The target was shikimate kinase from Vagococcus.

Target sequence: MKQVLLIGFMGAGKSTVGKMLAKQLQVDFVDSDEVIVEKAGMTIAEFFEKNGEAAFRQLETDTLKELASKPGIIATGGGIVTGEGNREALKQVHNVVFLKADPLVSLDRIMNDEHVIRPLVLEKSSDEIVELFTGRLKLYEECADWVVDTSVLSPQEVCDSILNQIVIKNS

Starting minibinder sequence: SDEFKEKLEYAIEEMVKLIEKYRNSDNKELRKVAKEAKDALKKFLRNGGFKNLDKDLVDEFLKEIKEIHKELREVLKKQ

Folding the sequences together gives this model.
């Protein structure tokens, strides 16, 4: 079954790489958070506020299991590995790929504004962002079948790396 | 709390996705929504929103996200 699930911190290129993979493998691309938003009828932040974390984690796990039951490329939210039920569901997926990126490089790319990045570094505000990523690094590594460091690769190079690994594993 | 941090992370990720999807859109209104998302995230980060997990800053940010998402839905309906 042609299935790849992408995990990693925000800005790691999960959607961009996932869409490229889906095109080349001729399968559907889906972002699990977009499916959650459709099911909930509200943003994830709103759902957390109204229903709490436990209800969100249940919805997230149910969505993950549904998406993982069929072929396709699945991009997931950065926090998916923190839920125990999600980690158990990920064990049933053959190709879990951790897209590893430096969170500050990713944020800089998105903001493209040194007035944001330079004060964050000088005021140690970036420590909190790095701490979020670092606190999950072991969880990403434990859940992943392999890791691709996206900091030095183009999206196409990341996609090619994943395609090559799929071919090797299936051969 | 871990719940508060998780909610905030998902909110930030939602804005990042919105910015990435629409910042280069051919649709001027979608580019404007993406710019509003960038400005909201920029304001939150510059005001030290992560530094002490300031509840008032986070609540204001979450309100801005809700309004931006509402505007996005309205613009997408016009297409």
């Amino acid at each position: 079954m042609k299935q790849v699930l992408l995990i990693g911190f925000m800005g790691a290129g999960k959607s961009t790489v996932g869409k490229m993979l889906a095109k080349q493998l001729q399968v559907d691309f889906v972002d699990s958070d977009e499916v959650i938003v459709e099911k909930a009828g509200m943003t994830i932040a709103e759902f957390f506020e109204k229903n709490g974390e436990a209800a969100f984690r249940q919805l997230e796990t149910d969505t993950l299991k549904e998406l993982a039951s069929k072929p396709g490329i699945i991009a997931t939210g950065g926090g998916i590995v923190t839920g125990e039920g999600n980690r158990e569901a990920l064990k049933q997926v053959h190709n879990v790929v951790f897209l590893k990126a430096d969170p500050l490089v990713s944020l800089d790319r998105i903001m493209n504004d040194e007035h944001v990045i330079r004060p964050l570094v000088l005021e140690k505000s970036s420590d909190e962002i790095v701490e979020l990523f670092t606190g999950r690094l072991k969880l990403y590594e434990e859940c992943a079948d392999w890791v691709v460091d996206t900091s030095v690769l183009s999206p196409q190079e990341v996609c090619d790396s994943i395609l090559n690994q799929i071919v090797i594993k299936n051969s | 709390s871990d719940e508060f941090k998780e909610k905030l992370e998902y909110a930030i990720e939602e804005m990042v996705k919105l910015i990435e999807k629409y910042r280069n859109s051919d649709n001027k209104e979608l580019r404007k929504v993406a710019k509003e998302a960038k400005d909201a995230l920029k304001k939150f980060l510059r005001n030290g929103g992560f530094k002490n997990l300031d509840k008032d800053l986070v609540d204001e940010f979450l309100k801005e996200i809700k309004e931006i998402h509402k505007e996005l839905r309205e613009v997408l309906k016009k297409q």

All structures and binding effects were computed, not measured, and may be mistaken.

The first step made the swap Arg46→Lys in binder helix 2, where arginine rested against target Val116. The predicted annotation was affinity-neutral, and the starting design remained the current lead. Lysine found no stable partner, suggesting that the original contact contributed little.

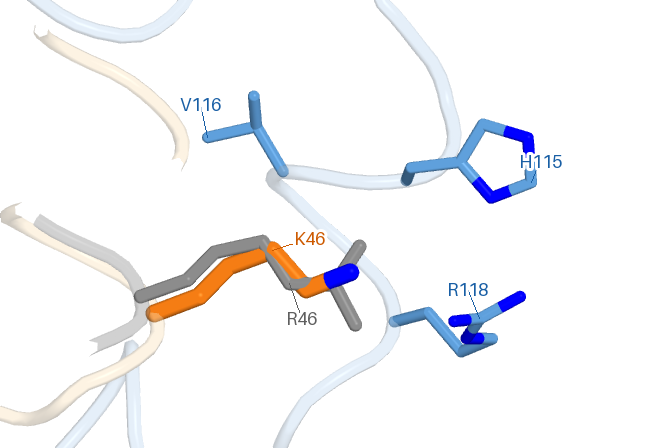
Arg46→Lys, with the old side chain gray, the new one orange, and target His115, Val116 and Arg118 blue. These views use one predicted model apiece and draw its polar contacts as dashes; only those that persist from model to model count as bonds in the text.

Glu20→Ala was paired with Lys38→Tyr. Binder Glu20 had touched target Ile110, while Lys38 lay against target Met111 and hydrogen-bonded to its backbone. The model indicated impaired binding, and the pair was dropped. The variant could not be placed reliably on the target, leaving the cause unresolved.

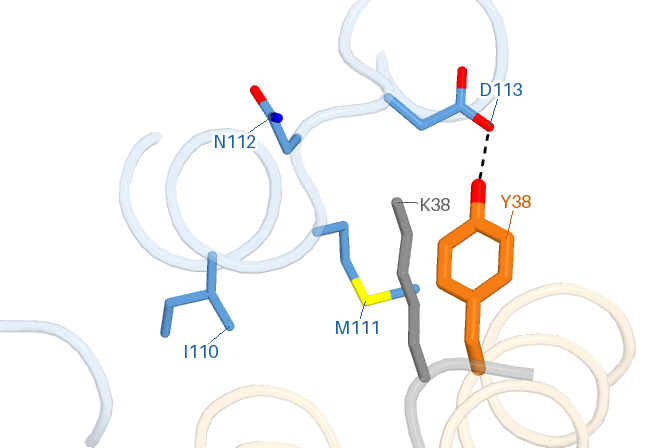
Lys38→Tyr beside target Ile110, Met111 and Asp113.

Ile19→Trp enlarged a helix 1 residue that contacted target Ile110. Predicted affinity stayed about the same, and isoleucine was retained. Tryptophan only grazed Ile110, and binder Arg23 lost its hydrogen bond to that residue's backbone, so the larger ring apparently added no useful packing.

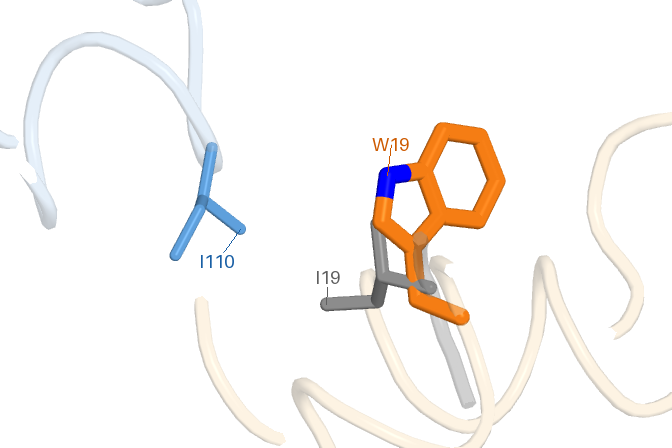
Ile19→Trp beside target Ile110.

Glu6→Asp and Glu13→Asp shortened two binder acids. On the target, the first had touched Phe48, hydrogen-bonded to Thr82 and formed salt bridges with Arg57 and Arg136; the second had engaged Met10, Lys14, Gly77 and the Gly78 backbone. The computed binding verdict was steady, and neither was kept. Binder Asp6 preserved the salt bridges, whereas Asp13 retained only a like-charge approach to target Asp33. The lost contacts appeared dispensable in this combination.

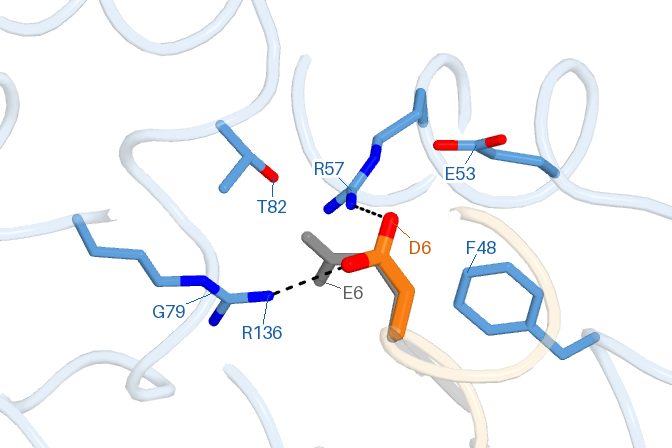
Glu6→Asp among target Phe48, Glu53, Arg57, Thr82 and Arg136.

Glu14→Val came with Gly48→Ser. Binder Glu14 had contacted target Ile44 and hydrogen-bonded to its backbone, while the loop glycine skimmed target Ser125. The prediction classed the pair as affinity-reducing, and it was discarded. No dependable bound structure emerged; losing the hydrogen bond or glycine's flexibility could have been responsible.

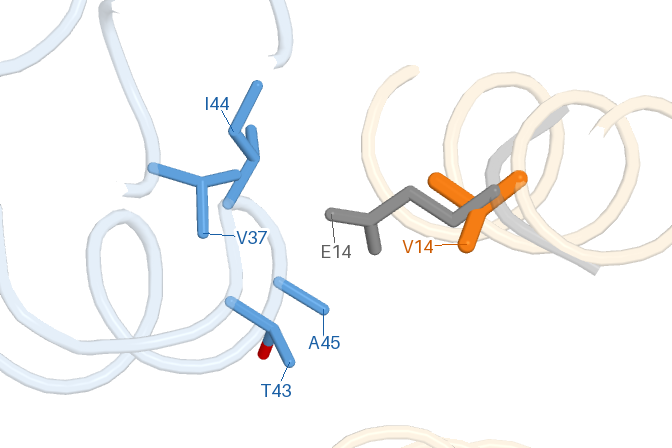
Glu14→Val near target Thr43, Ile44 and Ala45.

Glu6→Ile removed the acid that engaged target Phe48, Arg57, Thr82 and Arg136. Modelled binding improved, and this variant became the current lead. Isoleucine kept only the Phe48 contact, while contacts around binder helix 2 rearranged. Since aspartate had preserved the salt bridges without evident gain, a hydrophobic neighbor may have suited the aromatic ring better than a charge, which is costly to strip of water.

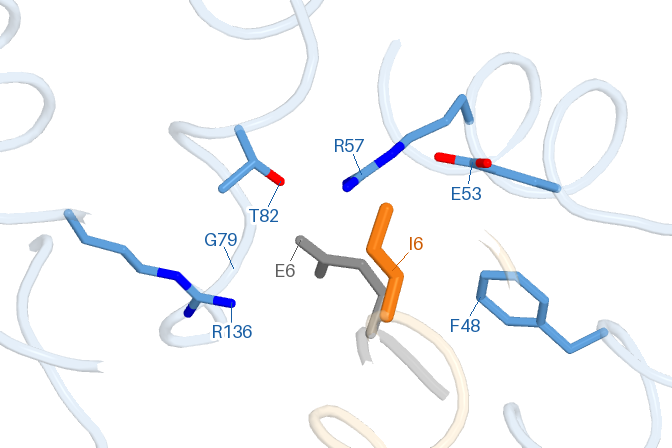
Glu6→Ile among target Phe48, Arg57, Thr82 and Arg136.

Ile12→Lys and Val16→Met changed two binder residues touching target Met10, the valine also reaching target Ile110. Predicted affinity fell sharply, and both were rejected. There was no trustworthy complex to inspect. A charge beside these hydrophobic residues, or crowding by the longer methionine, might have explained the loss.

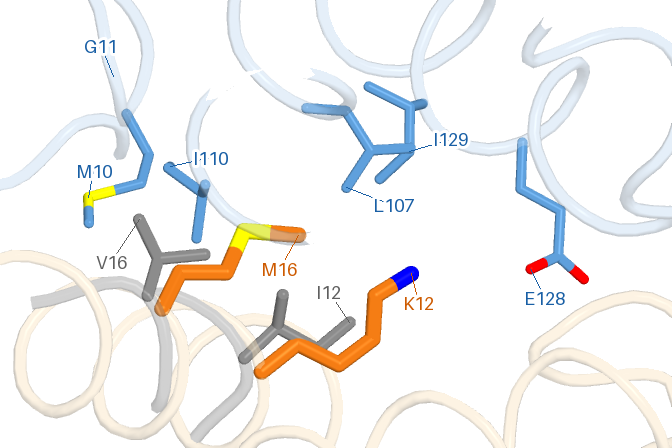
Ile12→Lys and Val16→Met near target Met10, Leu107 and Ile110.

The next step combined Lys7→Glu and Glu13→Tyr. Binder Lys7 had touched target Phe48 and paired with target Glu49, while Glu13 bonded to target Lys14 and the Gly78 backbone. The computed verdict was worsened binding, so the current lead stood. The new glutamate faced the like charge of target Glu49, and tyrosine traded its predecessor's polar bonds for one to the target's Thr76 backbone. Repulsion was a plausible cause, though neither swap was isolated.

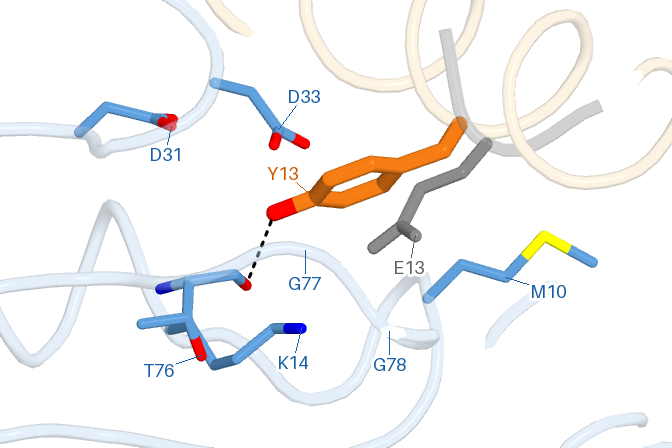
Glu13→Tyr among target Met10, Lys14, Thr76 and Gly78.

Lys7→Arg was combined with Tyr10→Leu. The lysine had met target Phe48 and Glu49; the tyrosine had touched target Ile44, Phe56 and Gly79 and hydrogen-bonded to Arg57 and Glu60. The predicted annotation was strongly affinity-enhancing, and both entered the current lead. Arginine preserved the Glu49 salt bridge, leucine nestled among target Ile44, Phe48 and Phe56, and binder Glu14 gained a hydrogen bond to the target's Ala45 backbone. Leucine may have fitted this hydrophobic patch better, but the credit could not be divided.

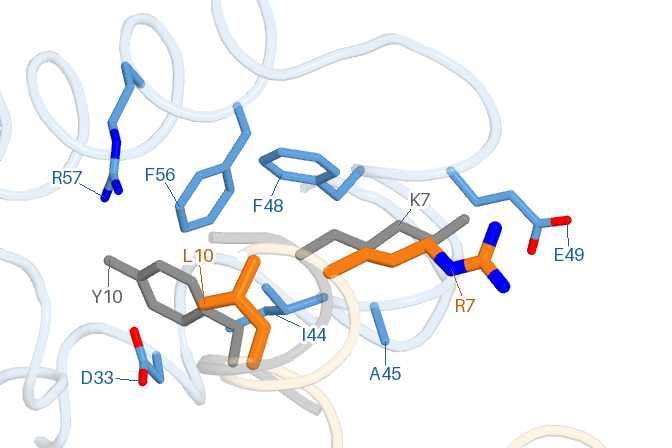
Lys7→Arg and Tyr10→Leu with target Ile44, Phe48, Glu49 and Phe56.

Leu41→Tyr replaced a helix 2 residue lying against target Met111. The model reported essentially unaltered binding, and leucine stayed. Tyrosine met the same methionine and reached no new partner, suggesting that leucine was already large enough.

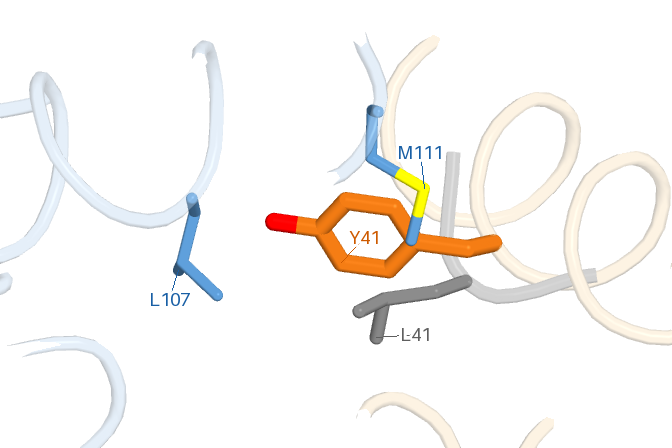
Leu41→Tyr beside target Leu107 and Met111.

Lys38→Gln and Leu45→Phe altered two other neighbors of target Met111, the leucine also contacting target Leu122 and Ser125. Predicted affinity rose, and both were carried forward. Glutamine hydrogen-bonded to target Asp113 and the Ile110 backbone, while phenylalanine kept leucine's partners and extended to target Ile129. Either the added bonds or fuller hydrophobic packing could have helped.

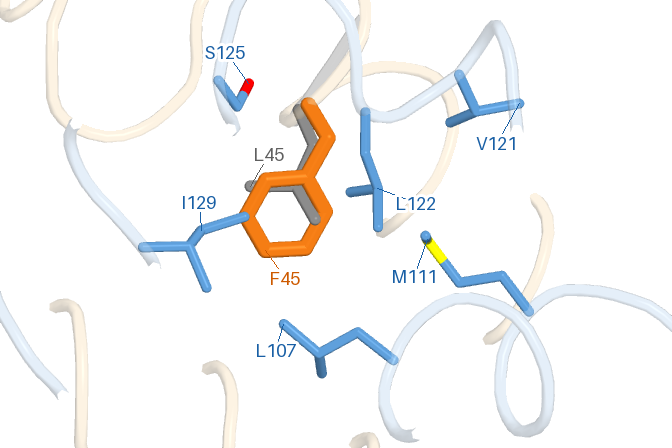
Leu45→Phe among target Met111, Leu122, Ser125 and Ile129.

Phe45→Asn put a small polar group where the ring had spanned target Met111, Leu122, Ser125 and Ile129. Binding worsened in the prediction, and phenylalanine was retained. Asparagine touched Met111 and hydrogen-bonded to Ser125 but lost Leu122 and Ile129, consistent with this surface preferring a large nonpolar partner.

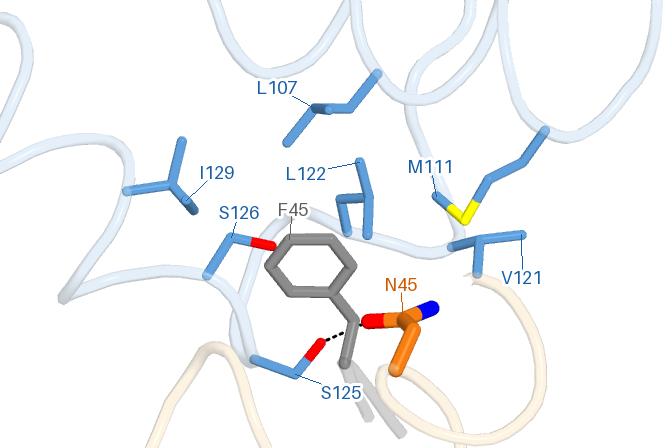
Phe45→Asn among target Met111, Leu122, Ser125 and Ile129.

Ala11→Val accompanied Gln38→Ile. The alanine had brushed target Ala45, and the glutamine had engaged target Ile110, Met111 and Asp113. The pair was computed to be affinity-neutral and was not adopted. Valine made firmer contact with Ala45, while isoleucine kept Met111 without the hydrogen bonds. Both effects may have been small, or they may have cancelled.

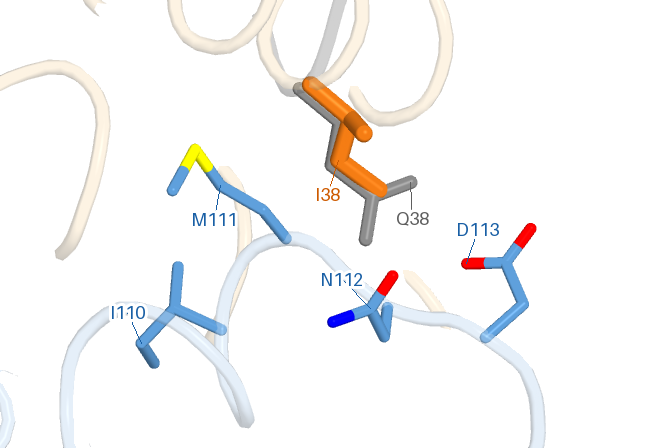
Gln38→Ile beside target Ile110, Met111 and Asp113.

Glu3→Ala trimmed a binder acid that touched target Phe48 and the similarly charged Glu53. Modelled binding was about unchanged, and the current lead stood. Alanine kept Phe48 and removed the like-charge pairing, which had apparently cost little.

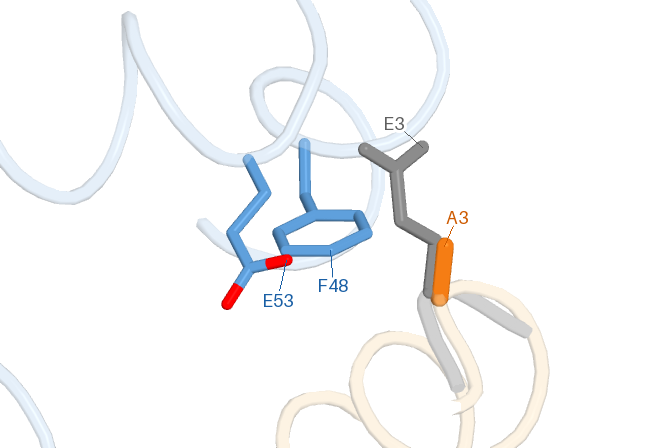
Glu3→Ala beside target Phe48 and Glu53.

Glu3→Arg reversed that same charge, alongside Lys66→Arg in helix 3, where lysine scarcely reached target Glu46. Predicted affinity held roughly level, and neither was kept. Binder Arg3 touched target Phe48 and hydrogen-bonded to the Glu49 backbone, while binder Arg66 leaned on target Glu46. Neither formed a salt bridge, perhaps limiting their value.

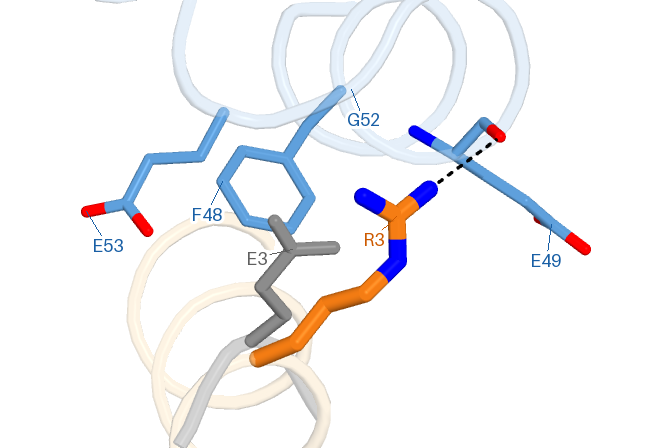
Glu3→Arg near target Phe48, Glu49 and Glu53.

Ile12→Ala shrank a binder side chain resting on target Met10. The computed verdict was steady binding, and isoleucine stayed. Alanine hardly reached the methionine, but binder Val16 gained contact with it and may have compensated.

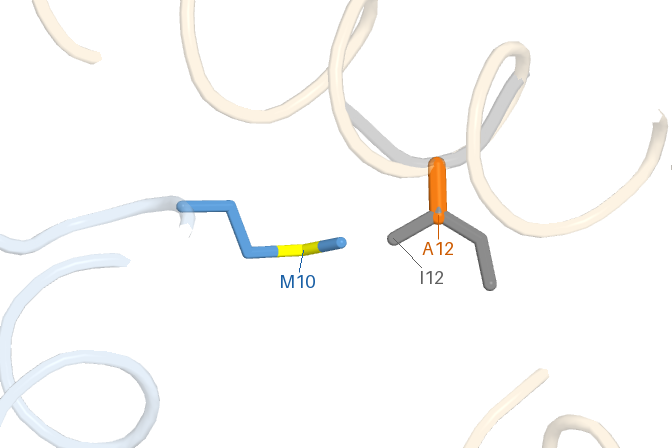
Ile12→Ala beside target Met10.

Ile65→His changed a helix 3 residue that had no persistent target contact. The predicted annotation was affinity-enhancing, and the swap joined the current lead. Histidine settled against target Thr43; elsewhere, binder Gln38 gained a hydrogen bond to the target's Met111 backbone, and binder Glu13 lost its salt bridge to target Lys14. A polar ring beside threonine plausibly extended the interface.

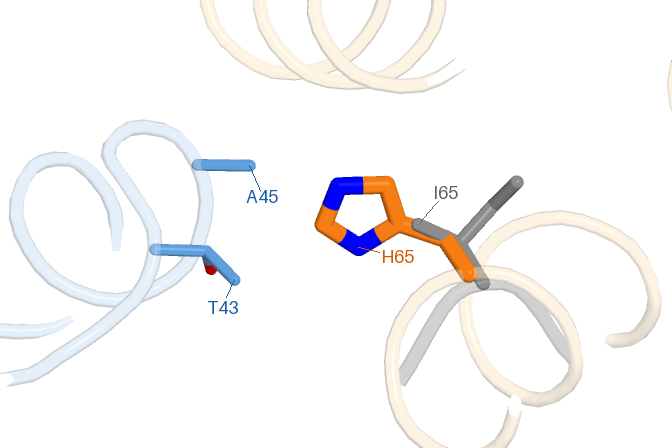
Ile65→His near target Thr43 and Ala45.

The best design overall carried Glu6→Ile, Lys7→Arg, Tyr10→Leu, Lys38→Gln, Leu45→Phe and Ile65→His. It was predicted to bind far better than the start, with a confidently modelled interface.

Final sequence: SDEFKIRLELAIEEMVKLIEKYRNSDNKELRKVAKEAQDALKKFFRNGGFKNLDKDLVDEFLKEHKEIHKELREVLKKQ

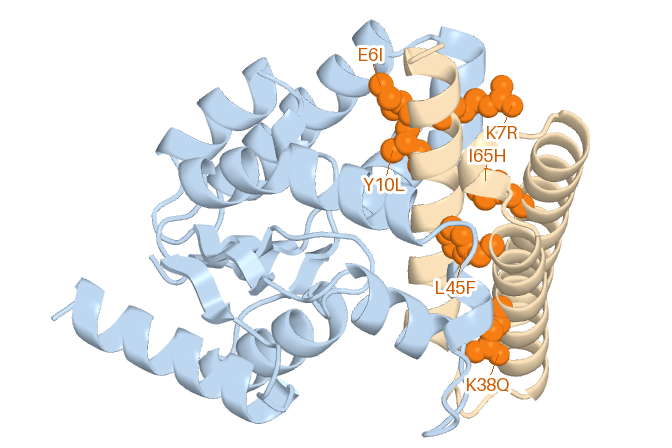
The final complex, with the target pale blue, the binder pale orange and the changed side chains as orange spheres.

The predictions favored a binder covering two hydrophobic patches. At one, binder Ile6 met target Phe48, and Leu10 met target Ile44, Phe48 and Phe56. At the other, a large nonpolar residue at binder position 45 spanned target Met111, Leu122 and Ile129. Around these, the favored binder had a positive residue at 7 facing target Glu49, glutamate at 14 for the target's Ile44 and Ala45 backbone, and histidine at 65 beside target Thr43. Support for positions 7, 10 and 14 came only from paired swaps, while positions 3, 19, 41 and 46 tolerated the replacements tried.

The predictions argued against a small polar residue at binder position 45 and against four combinations: alanine at 20 with tyrosine at 38, valine at 14 with serine at 48, glutamate at 7 with tyrosine at 13 and, most strongly, lysine at 12 with methionine at 16.